Side-chain substitutions in a minibinder against an HU family DNA-binding protein

The surface covered by the binder comprised a largely nonpolar helical face, an adjoining strand edge and a loop segment of the target, an HU family DNA-binding protein from the Cyanobacteriota/Melainabacteria group. All structures and binding outcomes were computed predictions, and none was checked by experiment.

Target sequence: MNRAELISEIAELTGQPKTIVSETISTFLHTITGAISKGEKVTLVGFGTFERRNRQARTGRNPRTLAPLRIPSSRVPAFRAGQELKDIVNGSMRQKAFASQTKSSSKPAVKSAKKTSKASKGRKR

Starting binder sequence: PSFEELREEASRIEDKRIRRSALNFVRMAEAAGKKSPRAEKRFKAMAQVLIAVANGQKVEVDFNQ

Here is the predicted structure of the unmutated complex.
């Protein structure tokens, strides 16, 4: 899914023009970028945290010459996934796919038909 | 929070561009909420991110899946 596809889905869901959705998403991303550039964190509980991490300066070796090589400190953007997102991605928790199910029901659970083999037989009787 | 509370907080944002987008997220939450309570919560959370950043507050909002 690219940005244009995301904008189209949100526009359909909300009844808002694509131009408004696009502007709003751009501002959201810009705002997060600005916040983390200052060293602030943006935490979406249940999803994750956007942050800036500092990497320390260190000394290494040039792999060709073996001469000492200074690796300067750097600042990098990072995302730290929250537990709920990790559990969904790992399969320990099922994401409620309301957006996908609302838009398309192309993936029904019919291939997981184990339910009829267990309960419908009245196994104890 | 309520739509009214979010609109009031968003309307107080000084940066015009951030204010407009926070209000847009509230509008999106209202529209999407007619079909999906989860979508409502998500768009509300996005508005809250913009409000918190604009207010210089710690940004920690509930993005319930």
């Amino acid at each position: 899914m690219n940005r244009a596809e995301l904008i189209s889905e949100i526009a359909e869901l909300t009844g808002q023009p694509k131009t408004i959705v696009s502007e709003t998403i751009s501002t959201f991303l810009h705002t997060i970028t600005g916040a983390i550039s200052k060293g602030e964190k943006v935490t979406l509980v249940g999803f994750g945290t956007f942050e800036r991490r500092n990497r320390q300066a260190r000394t290494g070796r040039n792999p060709r010459t073996l001469a000492p090589l200074r690796i300067p400190s750097s600042r990098v953007p990072a995302f730290r996934a929250g537990q709920e997102l990790k559990d969904i991605v790992n399969g320990s928790m099922r994401q409620k796919a309301f957006a996908s199910q609302t838009k398309s029901s192309s993936k029904p659970a019919v291939k997981s038909a184990k339910k009829t083999s267990k309960a419908s037989k009245g196994r104890k009787r | 929070p309520s739509f009214e509370e979010l609109r009031e907080e968003a309307s107080r944002i000084e940066d015009k561009r951030i204010r407009r987008s926070a209000l847009n997220f509230v509008r999106m939450a209202e529209a999407a909420g007619k079909k999906s309570p989860r979508a409502e919560k998500r768009f509300k959370a996005m508005a809250q991110v913009l409000i918190a950043v604009a207010n210089g507050q710690k940004v920690e909002v509930d993005f319930n899946q």

The 65-residue binder laid its second and third helices across target residues I10 to A35, while the start of the third helix met target K96 and F98. Binder residues 59 to 63 formed backbone hydrogen bonds with target T43 and V45. Each candidate carried substitutions in the binder and was compared with the baseline, the best design up to that point.

The first candidate combined E30R and V49T. E30, in the second helix, had no stable target contact, and V49, in the third, rested on target F28. The pair was expected to weaken binding. R30 also found no partner, T49 still met target F28, and binder R17 gained contact with target T27. A hydroxyl beside the aromatic ring may have been unfavorable, although the two substitutions were not separated here.

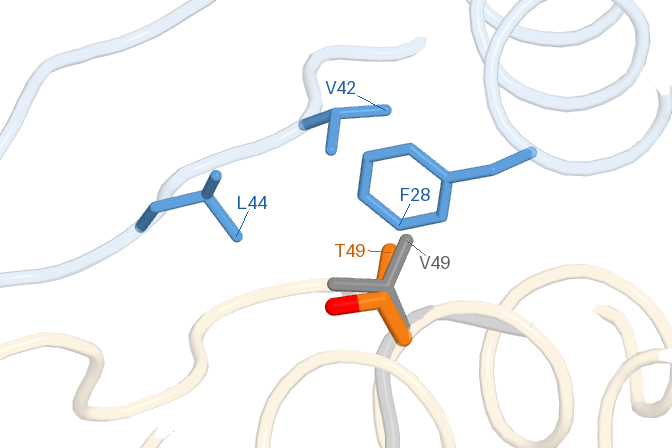
V49T near target F28, V42 and L44, with the old side chain in gray, the new one in orange and target residues in blue. The close-ups each come from a single predicted structure, whose polar contacts are dashed; the text goes by what most predictions agree on, which may be fewer bonds.

I18Y and V49Q replaced a second-helix isoleucine that grazed target T27 and T31 and the valine against target F28. In silico, affinity declined sharply relative to the baseline. The binder could not be placed reliably on the target. Added bulk at position 18 or a polar amide at 49 could have been responsible.

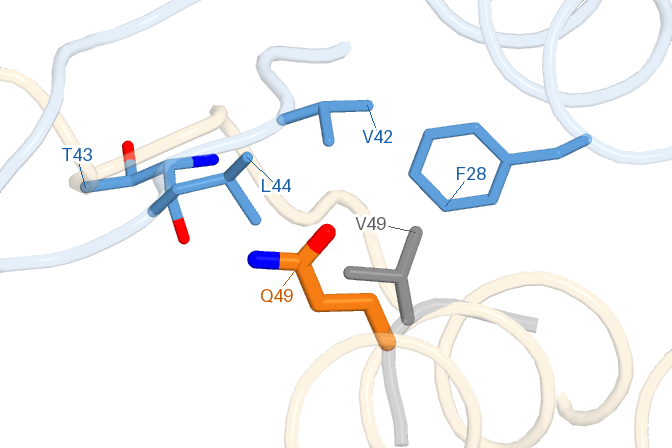
V49Q, overlaid on the baseline pose, with target F28, V42, T43 and L44.

V49T alone was then built from the baseline, again changing the valine on target F28. It was predicted to be much the weaker binder. T49 touched target F28 and L44, binder M28 gained target I20, and binder S36 lost target F98. Because threonine is about the size of valine, polarity was the likely problem. The contacts did not explain why the loss had been smaller alongside E30R.

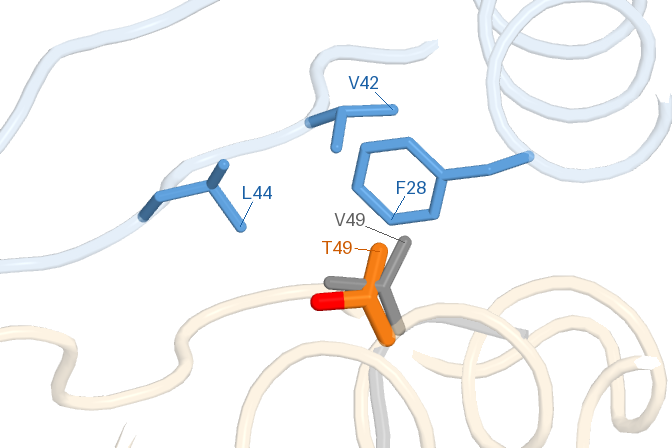
V49T beside target F28, V42 and L44.

R38Y was paired with V59A. R38, in the third helix, lay against target F98 and the similarly charged K96, while V59, in the strand, touched target V42 and bonded to the T43 backbone. These substitutions were expected to improve binding, and both entered the baseline. Y38 and A59 kept the same partners, and binder D62 gained contact with target V45. Tyrosine plausibly removed charge repulsion while offering a ring for packing, but its contribution was not isolated from that of alanine.

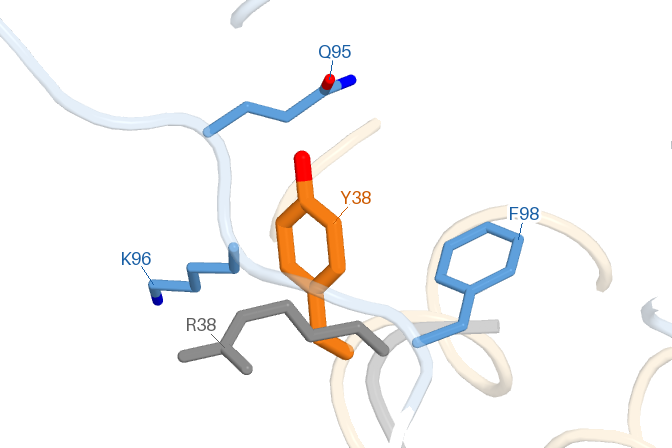
R38Y with target Q95, K96 and F98.

R20W and F25Y altered the second helix, where R20 formed a salt bridge with target E23 and F25 lay on target T24 and F28. Computed affinity fell far below that of the baseline. No dependable binding pose emerged. Tryptophan cannot form the salt bridge, and tyrosine adds a hydroxyl to a packed ring, so either could have contributed.

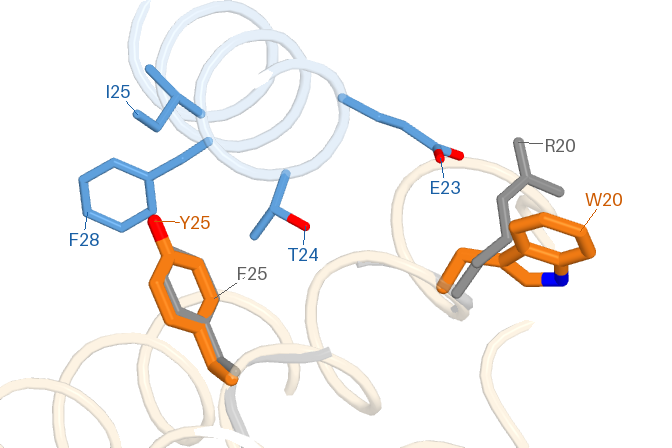
F25Y and R20W, overlaid on the baseline pose, with target E23, T24, I25 and F28.

The single F25Y variant changed only the ring against target T24 and F28. It was modelled as a far weaker binder than the baseline. Its placement was again uncertain, so one added hydroxyl sufficed to disrupt the prediction. The site probably lacked either room or a hydrogen-bond partner for that group.

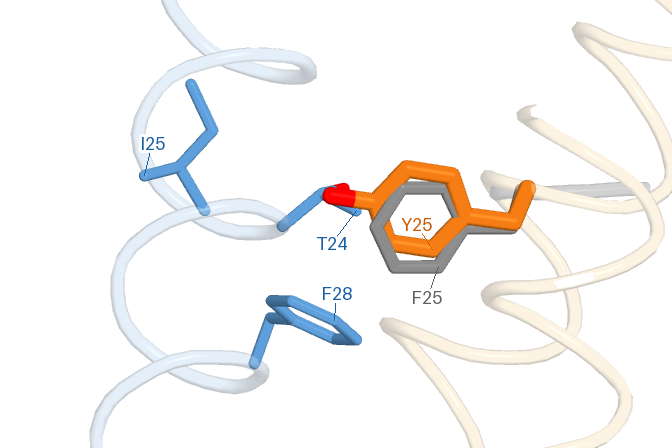
F25Y, overlaid on the baseline pose, with target T24, I25 and F28.

I18S and F25H changed the light contact with target T27 and T31 together with the ring on target T24 and F28. They were expected to weaken binding greatly. The complex had no well-defined arrangement. Histidine may have been too polar to stand in for phenylalanine, though serine could also have played a part.

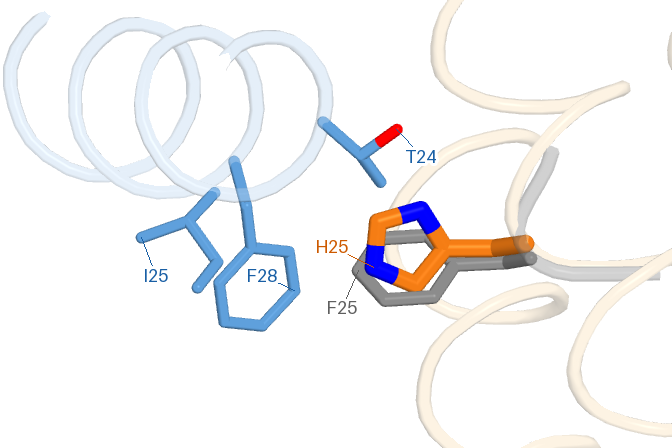
F25H, overlaid on the baseline pose, with target T24, I25 and F28.

R17M and R42E replaced two arginines, the first against target T27 and the second, in the third helix, against target F98. In silico, affinity dropped steeply from the baseline. M17 only brushed target T27, and E42 made no lasting contact. Arginine can lie along an aromatic ring, and the shorter, negative glutamate probably could not do the same, but the loss could not be assigned to one position.

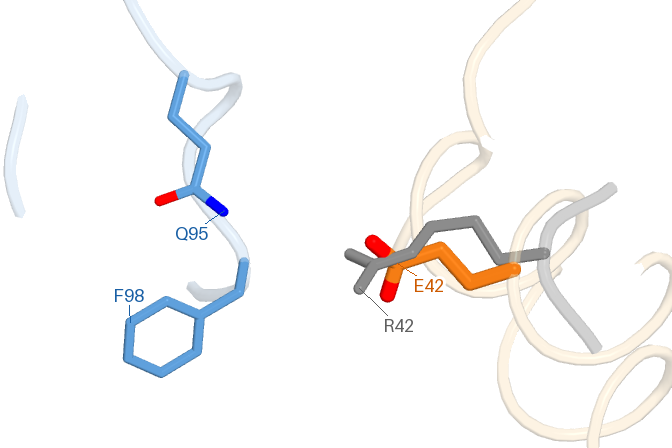
R42E near target Q95 and F98.

A variant with I18M and A59I was built from the baseline, in which I18 skimmed target T27 and T31 and A59 met target V42 and the T43 backbone. It was predicted to be the weaker binder. Both new residues kept those contacts, but binder F63 lost target F47. A bulkier residue at 59 may have shifted the strand, although an effect of methionine was not excluded.

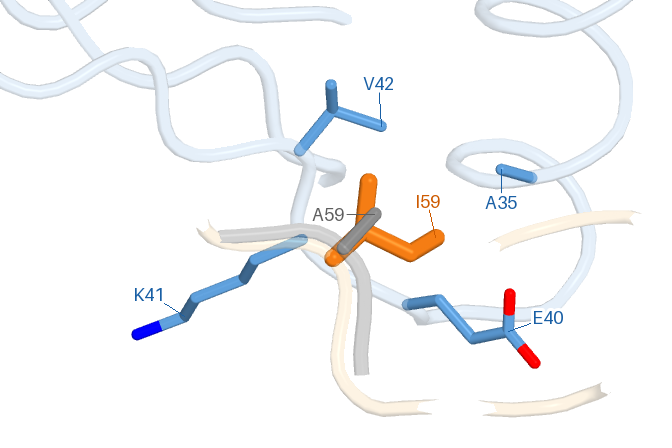
A59I among target A35, E40, K41 and V42.

I18H and M46V changed the isoleucine near target T27 and T31 and a third-helix methionine on target F28. The combination was expected to weaken binding severely. No reliable pose was obtained. Valine has less reach than methionine and suits helices less well, while histidine adds polarity, and either could have mattered.

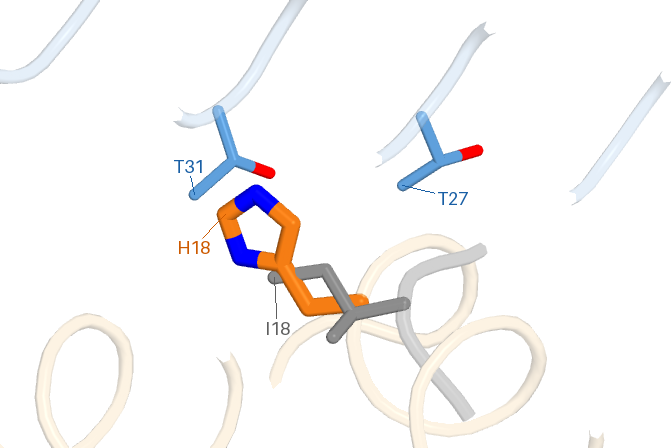
I18H beside target T27 and T31.

F25T put a small polar residue in place of the ring on target T24 and F28. Modelled affinity declined greatly relative to the baseline. T25 lost target F28 and scarcely reached T24, from which binder S21 and N24 also separated. Binder K35 gained a hydrogen bond to the target L13 backbone, and binder L50 met target T27. Together with the tyrosine result, this suggested that a large, wholly nonpolar ring seated the second helix.

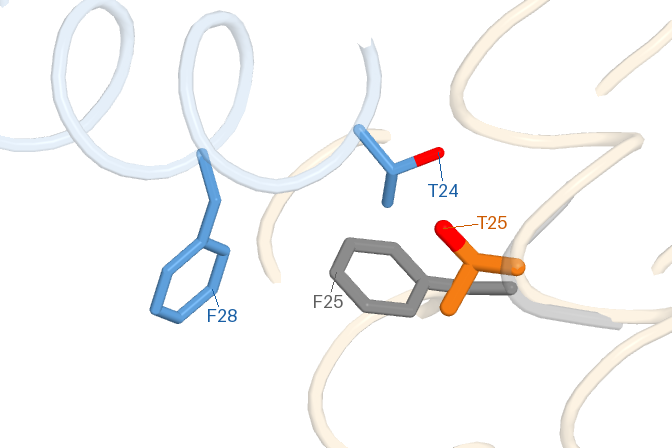
F25T with target T24 and F28.

The S21L variant altered a second-helix serine that sat against target T24 and T27 and hydrogen-bonded to the latter. It was predicted to be by far the weaker binder. Its position on the target was unresolved, probably because leucine was too large for the space between the helices.

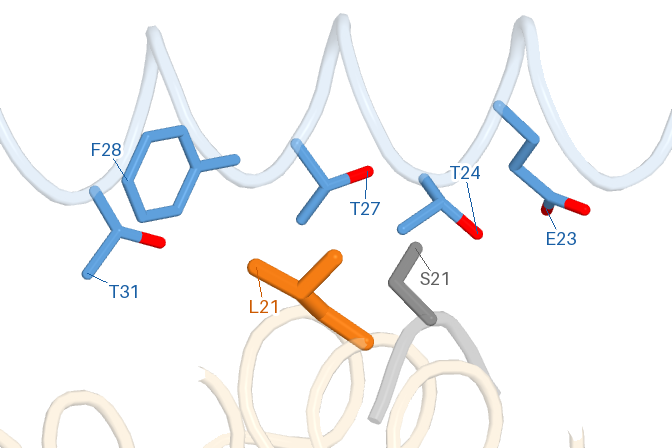
S21L among target E23, T24, T27, F28 and T31.

S21A removed the hydroxyl through which the same serine bonded to target T27. It was expected to improve binding and was carried into the baseline. A21 stayed against target T24 and T27 without the hydrogen bond. Alanine favors helices and carries no polar group to bury, and the contrast with leucine suggested that small size mattered more here than the bond.

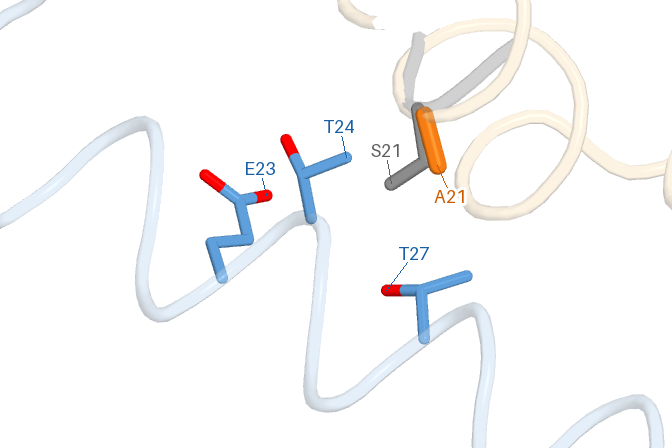
S21A with target E23, T24 and T27.

R20H and V53S changed the arginine paired with target E23 and a third-helix valine on target T31 and A35. In silico, affinity fell sharply from the baseline. H20 had no persistent partner and S53 only grazed target T31, although binder V61 gained contact with target L44. Loss of the salt bridge, the nonpolar packing or both was the likely cause.

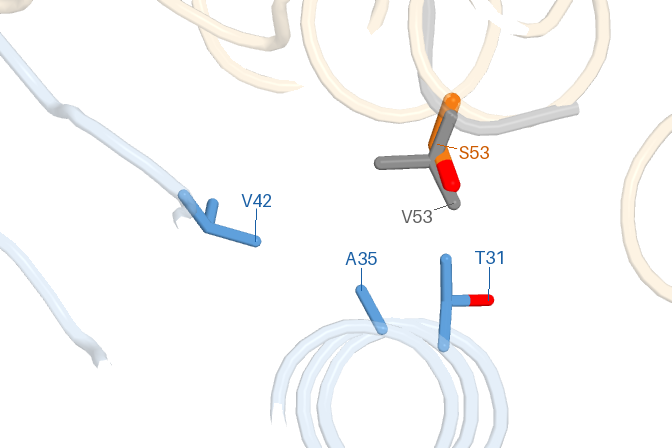
V53S near target T31, A35 and V42.

N24Q and E60Q were introduced together. N24, in the second helix, touched target I20 and hydrogen-bonded to target T24, while E60, in the strand, lay across target T43 and V45. The variant was computed to be the weaker binder. Both residues kept their packing, but Q24 bonded to target Q16 instead, and binder R27 lost contact with that residue. The longer amide may have disturbed the local polar contacts, though E60Q was not tested separately.

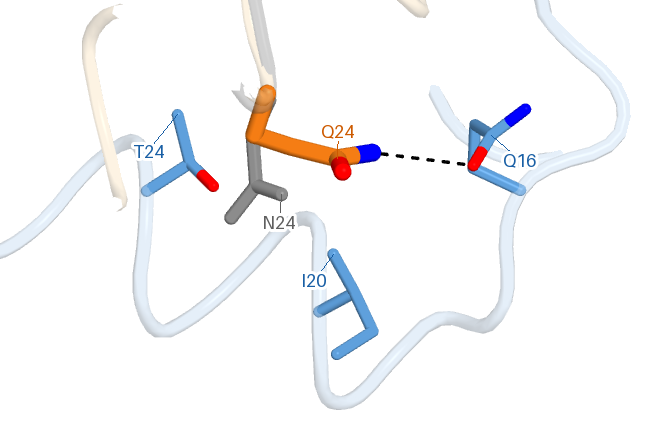
N24Q with target Q16, I20 and T24.

A39R enlarged a third-helix alanine that rested on target F98. It was expected to weaken binding. R39 retained that contact, but binder S36 and R42 both lost target F98, and binder F43 lost target L13. The long side chain probably crowded a site where alanine had let its neighbors approach the target ring.

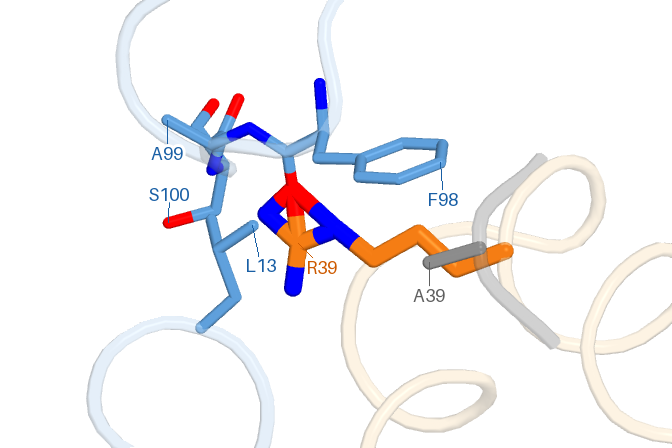
A39R among target L13, F98, A99 and S100.

V53E placed a charge where valine had met target T31 and A35. Predicted affinity declined relative to the baseline. E53 kept both contacts but lay close to target E40. Repulsion between the carboxylates, along with the cost of a charge on a mostly nonpolar patch, was a plausible explanation.

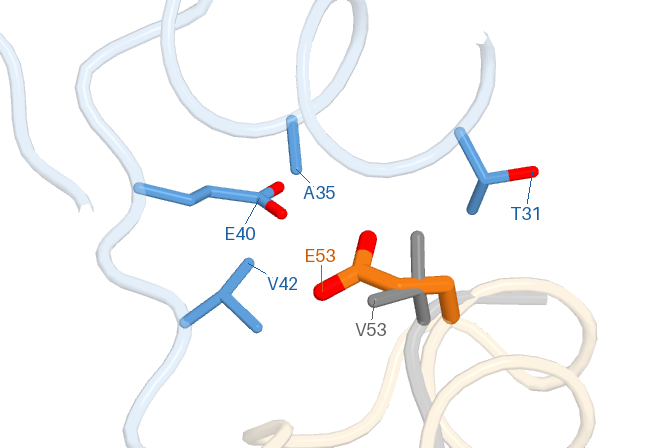
V53E with target T31, A35, E40 and V42.

The E60D variant shortened the strand residue spanning target T43 and V45. It was modelled as a weaker binder than the baseline. D60 touched only target T43. Since the charge was unchanged, the extra methylene of glutamate probably mattered for reaching target V45.

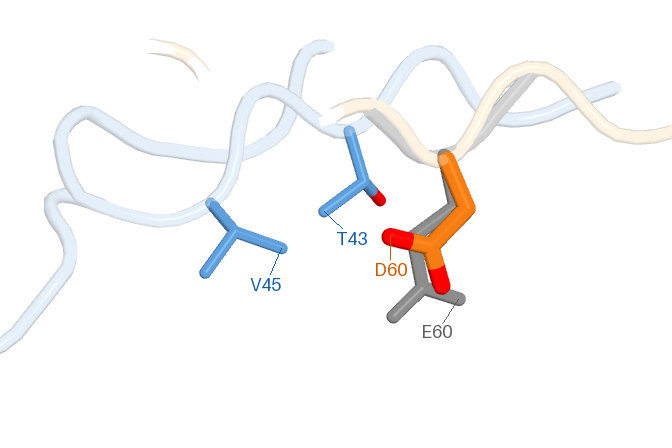
E60D beside target T43 and V45.

The best design overall carried S21A, R38Y and V59A. It had a confidently modelled interface and was predicted to bind far better than the starting design.

Final binder sequence: PSFEELREEASRIEDKRIRRAALNFVRMAEAAGKKSPYAEKRFKAMAQVLIAVANGQKAEVDFNQ

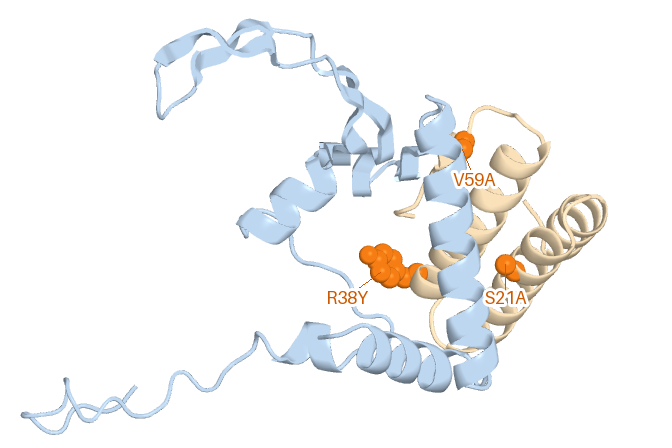
The whole final complex, with the target in pale blue, the binder in pale orange and side chains that differ from the start as orange spheres.

The predictions favored a nonpolar core around target F28, supplied by binder F25, M46, V49 and L50 and extended by V53 toward target T31 and A35. Single substitutions supported phenylalanine at 25, valine at 49 and 53, and alanine at 21 and 39, where space appeared limited. Along the target strand, the preferred design kept its backbone pairing and a glutamate at 60 long enough to reach target V45. Evidence from paired substitutions, which was less direct, favored a neutral aromatic at 38 beside target K96 and F98, a small residue at 59, and retention of R20, N24 and R42 facing target E23, T24 and F98, respectively. The changes to avoid, by these predictions, were polar groups near target F28, bulk at binder positions 21 and 39, and like charges beside target E40 and possibly K96.